# Designing a nanobody against an Alistipes DUF3876 protein

The target is a DUF3876 domain-containing protein from Alistipes, possibly just one domain of it.

Target sequence: MCRRNNEYPIPASHLYFRMSEIAGRWCSREGSPEVRIYHNEARRAGGYHVAFAYDAKTVLRRPLRQMWGLCYFDLWGRIGLSYDHERDVLTLAGYGDYYRAEE

Starting binder, a 122-residue nanobody: EVQLVESGGGLVQPGGSLRLSCAASGFTFSDYNLGWFRQAPGQEREFVALIYAGDDSTDYEDSAKGRFTISRDNAKNTVYLQMNSLKPEDTGVYFCAAKHKDKPPLPENIYWGQGTQVTVSS

Modelled complex:
Amino acid sequence: MCRRNNEYPIPASHLYFRMSEIAGRWCSREGSPEVRIYHNEARRAGGYHVAFAYDAKTVLRRPLRQMWGLCYFDLWGRIGLSYDHERDVLTLAGYGDYYRAEE
Amino acid sequence: EVQLVESGGGLVQPGGSLRLSCAASGFTFSDYNLGWFRQAPGQEREFVALIYAGDDSTDYEDSAKGRFTISRDNAKNTVYLQMNSLKPEDTGVYFCAAKHKDKPPLPENIYWGQGTQVTVSS
């Protein structure tokens, strides 16, 4: 079994969430880059964005989009998001599960 | 061994055009998504454009849309960035990047070229 076990079906309930519910900093247990989800207040370029922090000087930013109830962003392919509200776990397709950064 | 070699950078006046090329070797070119990123001194490396394996669909950063065109030539193992209507804020080092279509975009799965300098100045 390869380590991409997150290819199993995602519960449909995990596709229903507001982007505001997933705002904040998220850390991977599998070594994926740290993710921050934030609201950009800029006018027409505004809205929620994802920031991948590869290192201190390499941060890749893309807007979050929603179509037909699917939340995703495009970077090297379409990356779907799902959110387990009960466990507060964010899952990015291809990157795995993320847990909120505790301060 | 994977290599990505950028060329075509240079000094150009505002409003001018440049065509960047990135010659690739060491992998099955047609199976890779290819992209261009740029970095100005003291700033983060920013996404510019991507072209996807298979259907050659494209994605652009908002500031590049309408001015830049990414394309690929699988027979020559080369990805291009045609840059038109250049502005001083386009100045920076432009990097070619490649990721296999079936790999997650983790740092270890992304190959980077050495970069080519683009300077837009009167």

The target site combines strand residues, including Tyr54, Thr58, Arg62 and Tyr95, with loop residues such as Ser32, Pro33, Lys57, Trp76 and Gly77. Numbering runs sequentially along each chain, without an antibody scheme. Every structure and binding outcome here is computed, not measured.

Each step edits the parent sequence, meaning the best design so far. The starting nanobody has no reliably predicted position on the target.

## Step 1: Asn33Leu + Lys99Ile

Modelling Asn33Leu + Lys99Ile suggests poorer binding to the target. A polar CDR1 residue and a charged CDR3 residue both become hydrophobic. Neither parent nor variant docks convincingly, so contacts cannot explain the result.

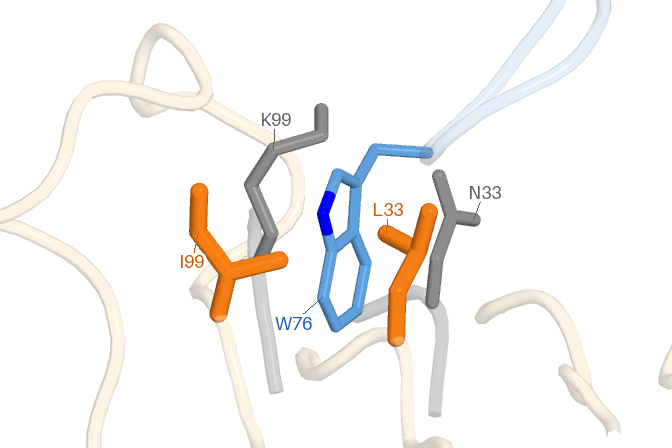
Asn33Leu + Lys99Ile with target Trp76, showing old side chains in gray, new ones in orange and target residues in blue. Each close-up shows one of several predicted models, with close polar atoms joined by dashes; the text counts only contacts that most of the models share.

## Step 2: Pro105Gly + Leu106Thr

What Pro105Gly + Leu106Thr does to predicted binding is improve it. CDR3 now takes a defined position: the Gly105 backbone hydrogen-bonds to target Tyr54 and Tyr95, and Thr106 rests against that same Tyr95. Glycine plausibly lets the loop bend in ways proline resists, although the edits are not separated here. Both enter the parent sequence.

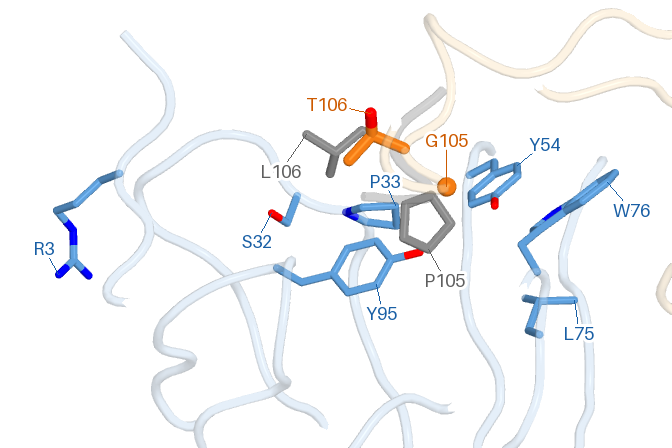
Pro105Gly + Leu106Thr with target Ser32, Pro33, Tyr54, Trp76 and Tyr95.

## Step 3: Tyr52Gly + Gly105Ala

Applied to this binder, Tyr52Gly + Gly105Ala is predicted to be detrimental. In CDR2, Tyr52 lies against target Trp76 and Gly77 and hydrogen-bonds to the latter's backbone; glycine does neither. Ala105 touches target Trp76 and Tyr95 but loses the hydrogen bond to Tyr95. Binder Arg45 and Trp112 also lose their packing on target Thr58 and Tyr54, respectively. Either edit could be responsible.

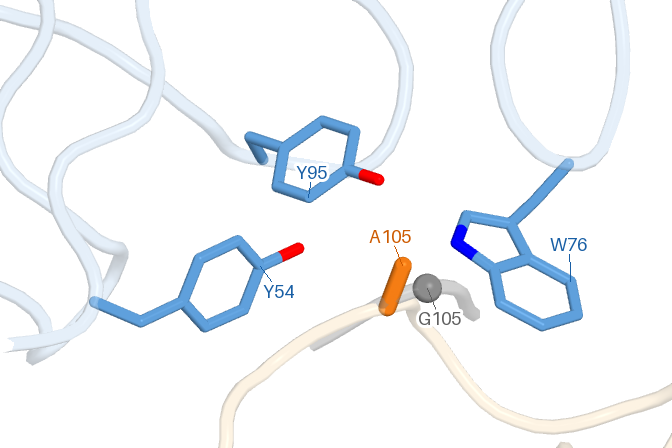
Gly105Ala with target Tyr54, Trp76 and Tyr95.

## Step 4: Asp56Gly + Gly105Pro + Thr106Leu

Following Asp56Gly + Gly105Pro + Thr106Leu, the complex shows impaired predicted binding. The binder no longer has a dependable placement. Its Asp56, in CDR2, makes no lasting target contact in the parent, so undoing step 2 is the likelier cause.

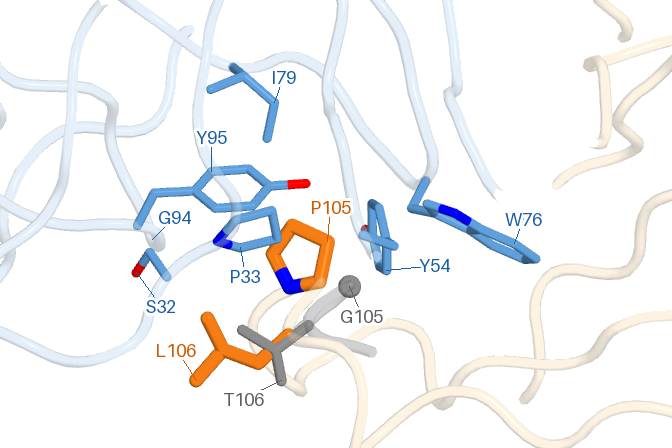
Gly105Pro + Thr106Leu with target Ser32, Tyr54, Trp76 and Tyr95.

## Step 5: Asn33Ile + Pro107Trp

In predicted binding, the Asn33Ile + Pro107Trp variant is greatly improved. Binder residue 33 still meets target Trp76, now with a hydrophobic side chain suited to an indole ring. In CDR3, Trp107 keeps proline's contact with target Tyr54 and reaches Thr58 instead of Pro33. Better packing probably outweighs the loss of binder Gln39's hydrogen bond to target Lys57 and binder Trp112's contact with Tyr54. Both edits are carried forward.

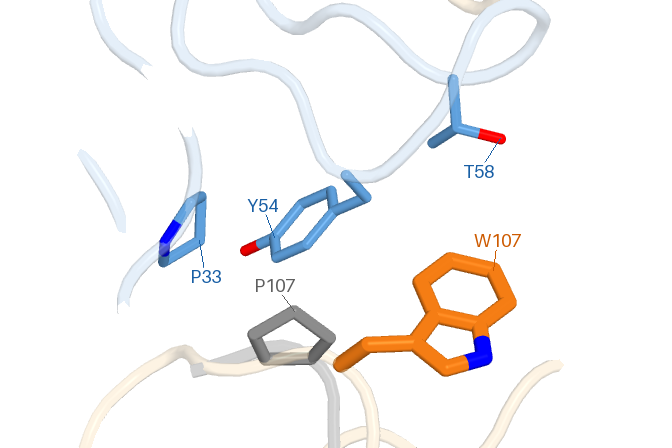
Pro107Trp with target Pro33, Tyr54 and Thr58.

## Step 6: Ala97Pro + Pro104Val + Ile110Val

Modelling Ala97Pro + Pro104Val + Ile110Val suggests much poorer binding. Within CDR3, Pro97 and Val104 turn glancing contacts into packing on target Trp76 and Tyr95, respectively. The shorter Val110, however, keeps target Trp76 but loses Tyr54, and binder Glu61 loses its salt bridge to target Arg62. These losses, or backbone strain from proline, may outweigh the added packing.

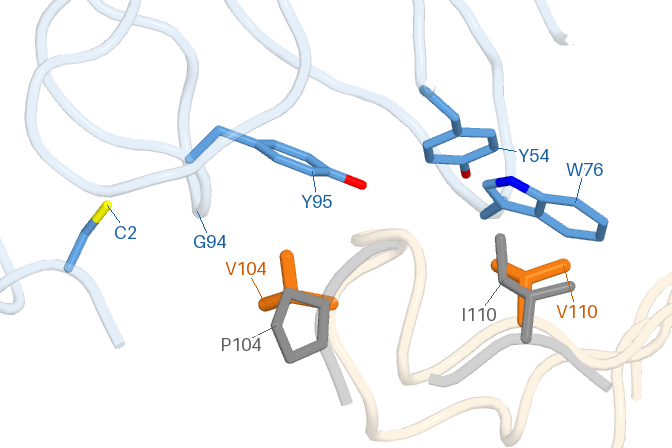
Pro104Val + Ile110Val with target Tyr54, Trp76, Gly94 and Tyr95.

## Step 7: Leu50Met + Lys99Leu

What Leu50Met + Lys99Leu does to predicted binding is essentially nothing. Met50, in CDR2, stays on target Trp76 but gives up Leu75. Leu99 lies against the same tryptophan, as lysine does, and binder Arg45 slips off target Thr58. The exchange looks roughly even, and the parent sequence stands.

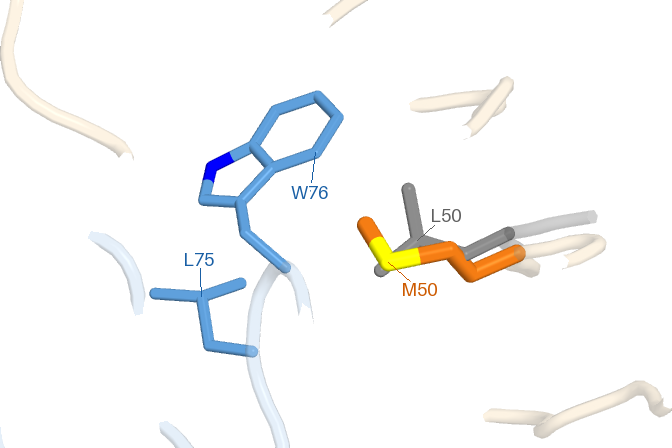
Leu50Met with target Leu75 and Trp76.

## Step 8: Gly105Leu + Ile110Asp

Applied to the parent, Gly105Leu + Ile110Asp is predicted to be strongly detrimental. No trustworthy complex remains. Binder Ile110 normally contacts target Tyr54 and Trp76, an aromatic setting where burying aspartate's charge should be costly. Leucine may also crowd the place where the binder's backbone approaches target Tyr54 and Tyr95.

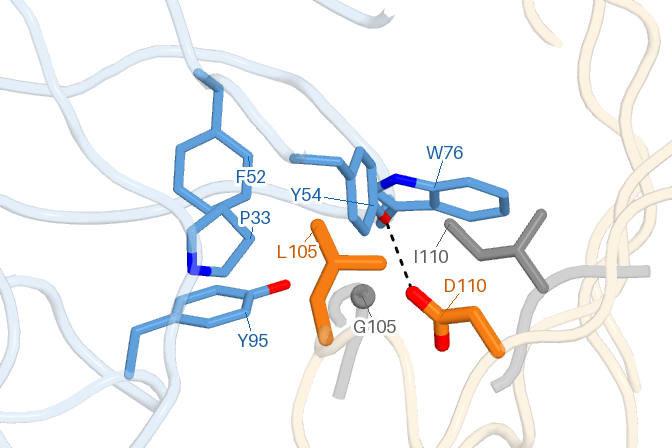
Gly105Leu + Ile110Asp with target Phe52, Tyr54, Trp76 and Tyr95.

## Step 9: Leu50Val + Pro104Phe + Thr106Met

Following Leu50Val + Pro104Phe + Thr106Met, modelled binding is severely impaired. Phe104 packs against target Gly94 and Tyr95, Met106 adds target Ser32, and binder Gln39 regains its bond to target Lys57. Yet Val50 loses leucine's hold on target Leu75 and Trp76, and binder Tyr52 leaves Trp76 too. A loosened CDR2 is a plausible cause.

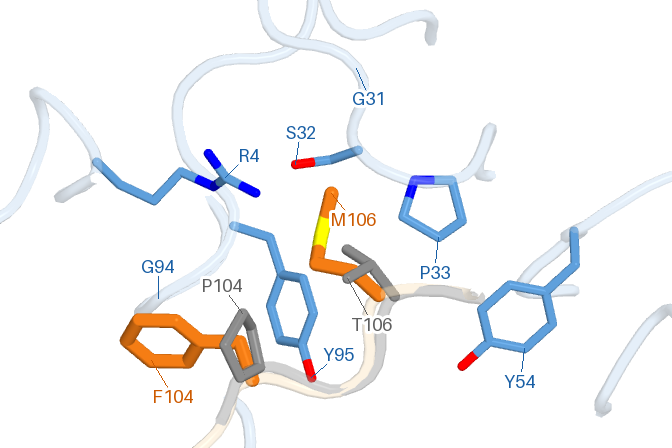
Pro104Phe + Thr106Met with target Ser32, Gly94 and Tyr95.

## Step 10: Tyr52Ile + Pro104Tyr

In predicted binding, the Tyr52Ile + Pro104Tyr variant is far weaker. Ile52 replaces neither tyrosine's packing on target Trp76 and Gly77 nor its hydrogen bond to the Gly77 backbone. Tyr104 settles against target Gly94, apparently without compensating. As in step 3, the result hints that binder position 52 benefits from a ring bearing a hydroxyl.

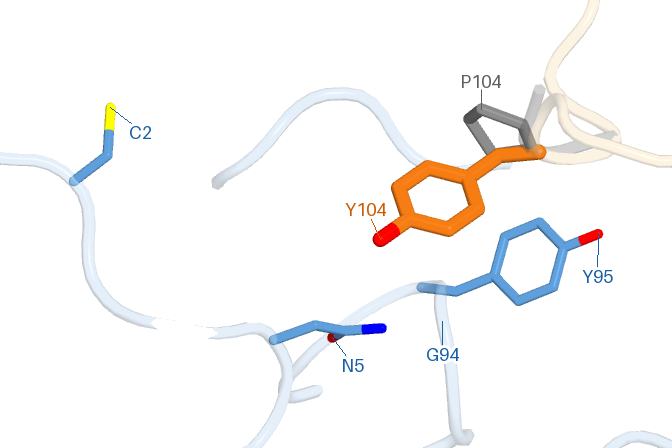
Pro104Tyr with target Gly94 and Tyr95.

## Step 11: Gly105Pro + Trp107Pro

Modelling Gly105Pro + Trp107Pro suggests far poorer binding. Pro105 touches target Trp76 and Tyr95 and keeps the hydrogen bond to Tyr54, but not to Tyr95. Pro107 trades target Thr58 for Pro33. Binder Thr106 also leaves target Tyr95, and binder Arg45 loses its backbone bond to target Lys57. Proline can therefore fit at 105, but these rigid residues together seem to shift the interface.

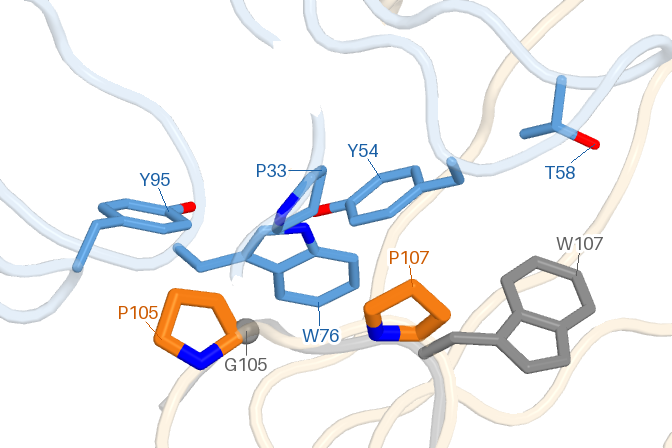
Gly105Pro + Trp107Pro with target Pro33, Tyr54, Thr58, Trp76 and Tyr95.

## Step 12: Pro104Lys + Gly105Phe

What Pro104Lys + Gly105Phe does to predicted binding is reduce it sharply. The binder cannot be placed with confidence. In the parent, Pro104 only grazes target Gly94 and Tyr95, whereas Gly105 hydrogen-bonds to target Tyr54 and Tyr95. The bulky ring at 105 is thus the stronger suspect.

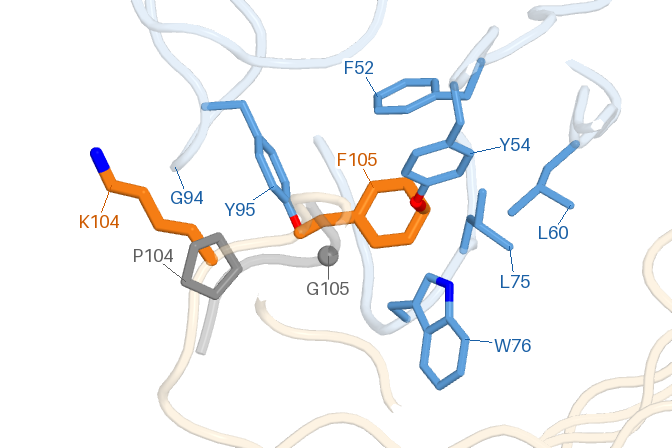
Pro104Lys + Gly105Phe with target Tyr54, Trp76, Gly94 and Tyr95.

## Step 13: Leu50Met + Lys99Leu + Thr106Leu

Applied to this binder, Leu50Met + Lys99Leu + Thr106Leu is predicted to be beneficial. Met50 and Leu99 contact target Trp76 as in step 7, where that pair is neutral, so the comparison credits Thr106Leu in this background. Leucine keeps threonine's contact with target Tyr95 and extends to Ser32, probably covering more surface. All three edits join the parent sequence.

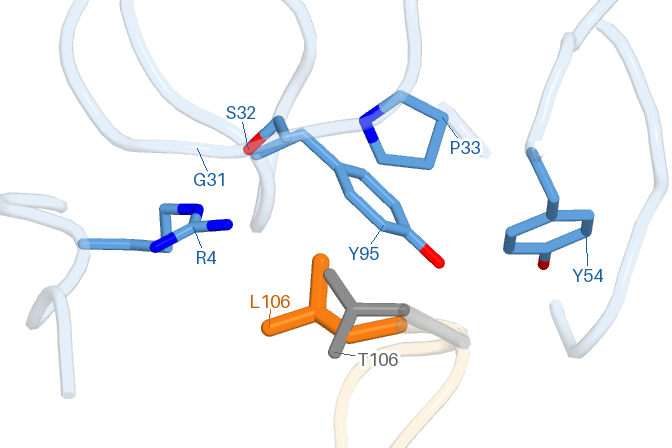
Thr106Leu with target Ser32, Pro33, Tyr54 and Tyr95.

## Step 14: Leu99Tyr + Trp107Leu

Following Leu99Tyr + Trp107Leu, computed binding is greatly impaired. Tyr99 still meets target Trp76, while Leu107 keeps target Tyr54 and Thr58 and adds Asp55. The losses lie elsewhere: backbone hydrogen bonds vanish from binder Gly105 to target Tyr54 and Tyr95, and from binder Arg45 to target Lys57. The altered side-chain sizes may push the backbone out of alignment.

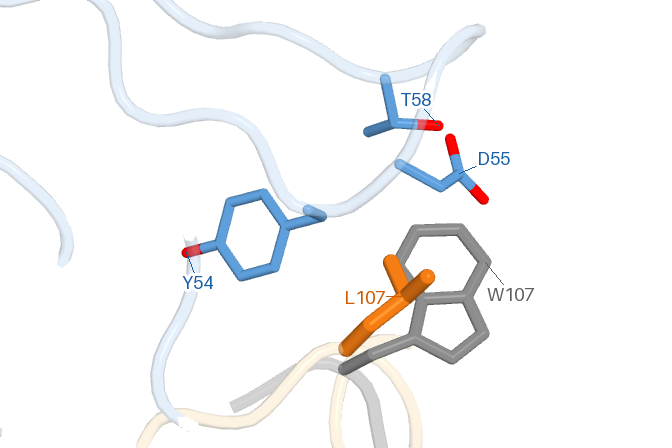
Trp107Leu with target Tyr54, Asp55 and Thr58.

## Step 15: Leu99Lys + Pro104Lys

In predicted binding, the Leu99Lys + Pro104Lys variant is impaired. Lys99 remains against target Trp76, while Lys104 exchanges packing on target Tyr95 for a hydrogen bond to the Gly94 backbone. Binder Leu106 moves from target Ser32 to Pro33, and binder Arg45 loses its bond to target Lys57. Since earlier parents tolerate Lys99, position 104 is the likelier cause.

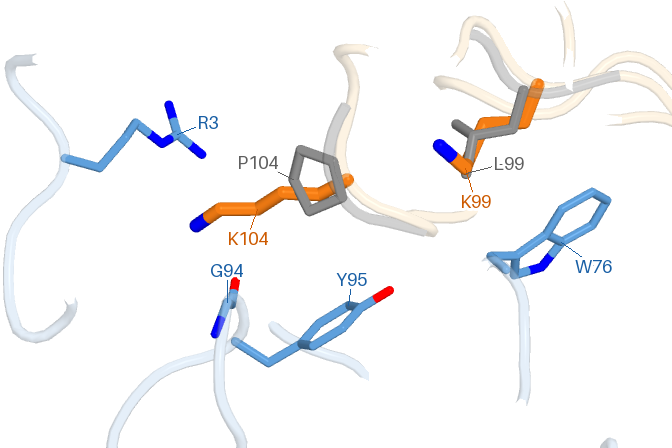
Leu99Lys + Pro104Lys with target Trp76, Gly94 and Tyr95.

## Step 16: Gly105Lys + Leu106Ser

Modelling Gly105Lys + Leu106Ser suggests much poorer binding. No well-defined docking survives. Lysine brings bulk and charge to where the binder's backbone meets target Tyr54 and Tyr95, and serine is probably too small to replace leucine against target Ser32 and Tyr95.

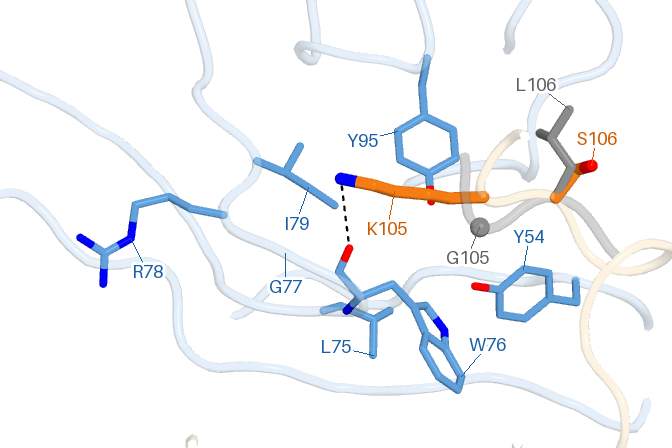
Gly105Lys + Leu106Ser with target Tyr54, Trp76 and Tyr95.

## Step 17: Met50Leu + Gly105Pro + Ile110Val

What Met50Leu + Gly105Pro + Ile110Val does to predicted binding is reduce it greatly. The binder's placement becomes uncertain, leaving no new contacts to read. Earlier parents accommodate Leu50, so suspicion falls on stiffening position 105 and shortening position 110, both of which engage target Tyr54 in the parent.

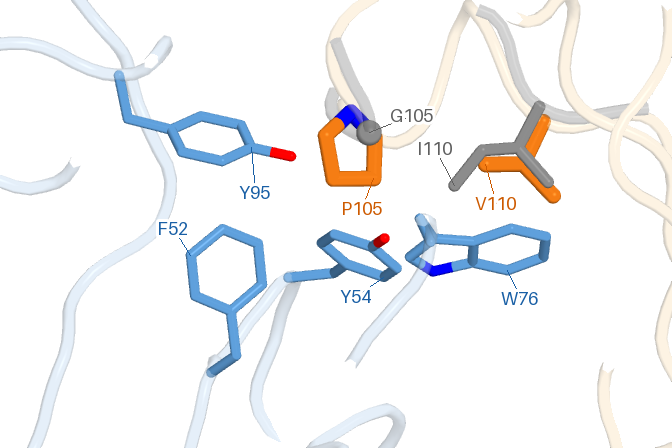
Gly105Pro + Ile110Val with target Phe52, Tyr54, Trp76 and Tyr95.

## What this target wants from a binder

The best design comes from step 13 and carries Asn33Ile + Leu50Met + Lys99Leu + Pro105Gly + Pro107Trp, with position 106 back at its original leucine. Its interface is confidently modelled, and its predicted binding is far better than the starting design's.

Final sequence: EVQLVESGGGLVQPGGSLRLSCAASGFTFSDYILGWFRQAPGQEREFVAMIYAGDDSTDYEDSAKGRFTISRDNAKNTVYLQMNSLKPEDTGVYFCAALHKDKPGLWENIYWGQGTQVTVSS

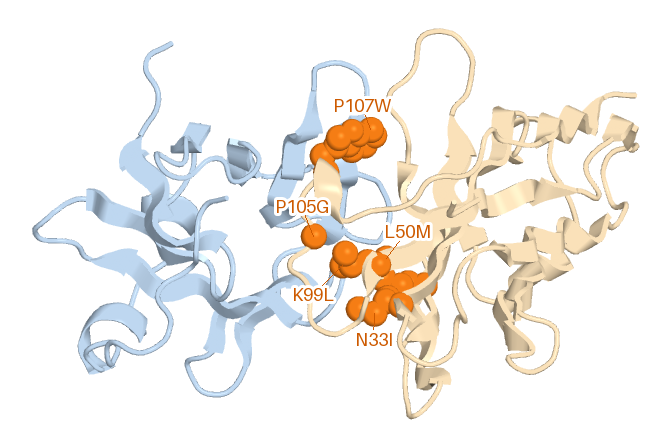
The final complex, with the target pale blue, the binder pale orange and side chains that differ from the start as orange spheres.

The predictions favor hydrophobic cover around target Trp76, supplied by binder Ile33, Phe37, Met50, Tyr52, Leu99 and Ile110. Leucine at 50 and lysine at 99 are also tolerated. Binder Tyr52 adds a hydrogen bond to target Gly77, and Ile110 is long enough to reach target Tyr54.

Around target Tyr54 and Tyr95, they favor a CDR3 with proline at 104, glycine at 105 for backbone hydrogen bonds, leucine at 106 and a large aromatic residue at 107.

Polar contacts complete the interface, although no step edits them. Binder Arg45 pairs backbone to backbone with target Lys57, and binder Glu44 and Asp59 form salt bridges with target Arg61 and Arg62, respectively. Some like charges remain close: binder Asp59 to target Asp74, and binder Lys65 to target Arg65.

The predictions disfavor designs that replace Pro104, Gly105 or Tyr52, shrink position 50 to valine, shrink 107 or 110, or put a negative charge at 110. These warnings all come from combined edits, so individual blame is inferred. Overall, the favored designs add packing while preserving the backbone hydrogen bonds and the cover over target Trp76.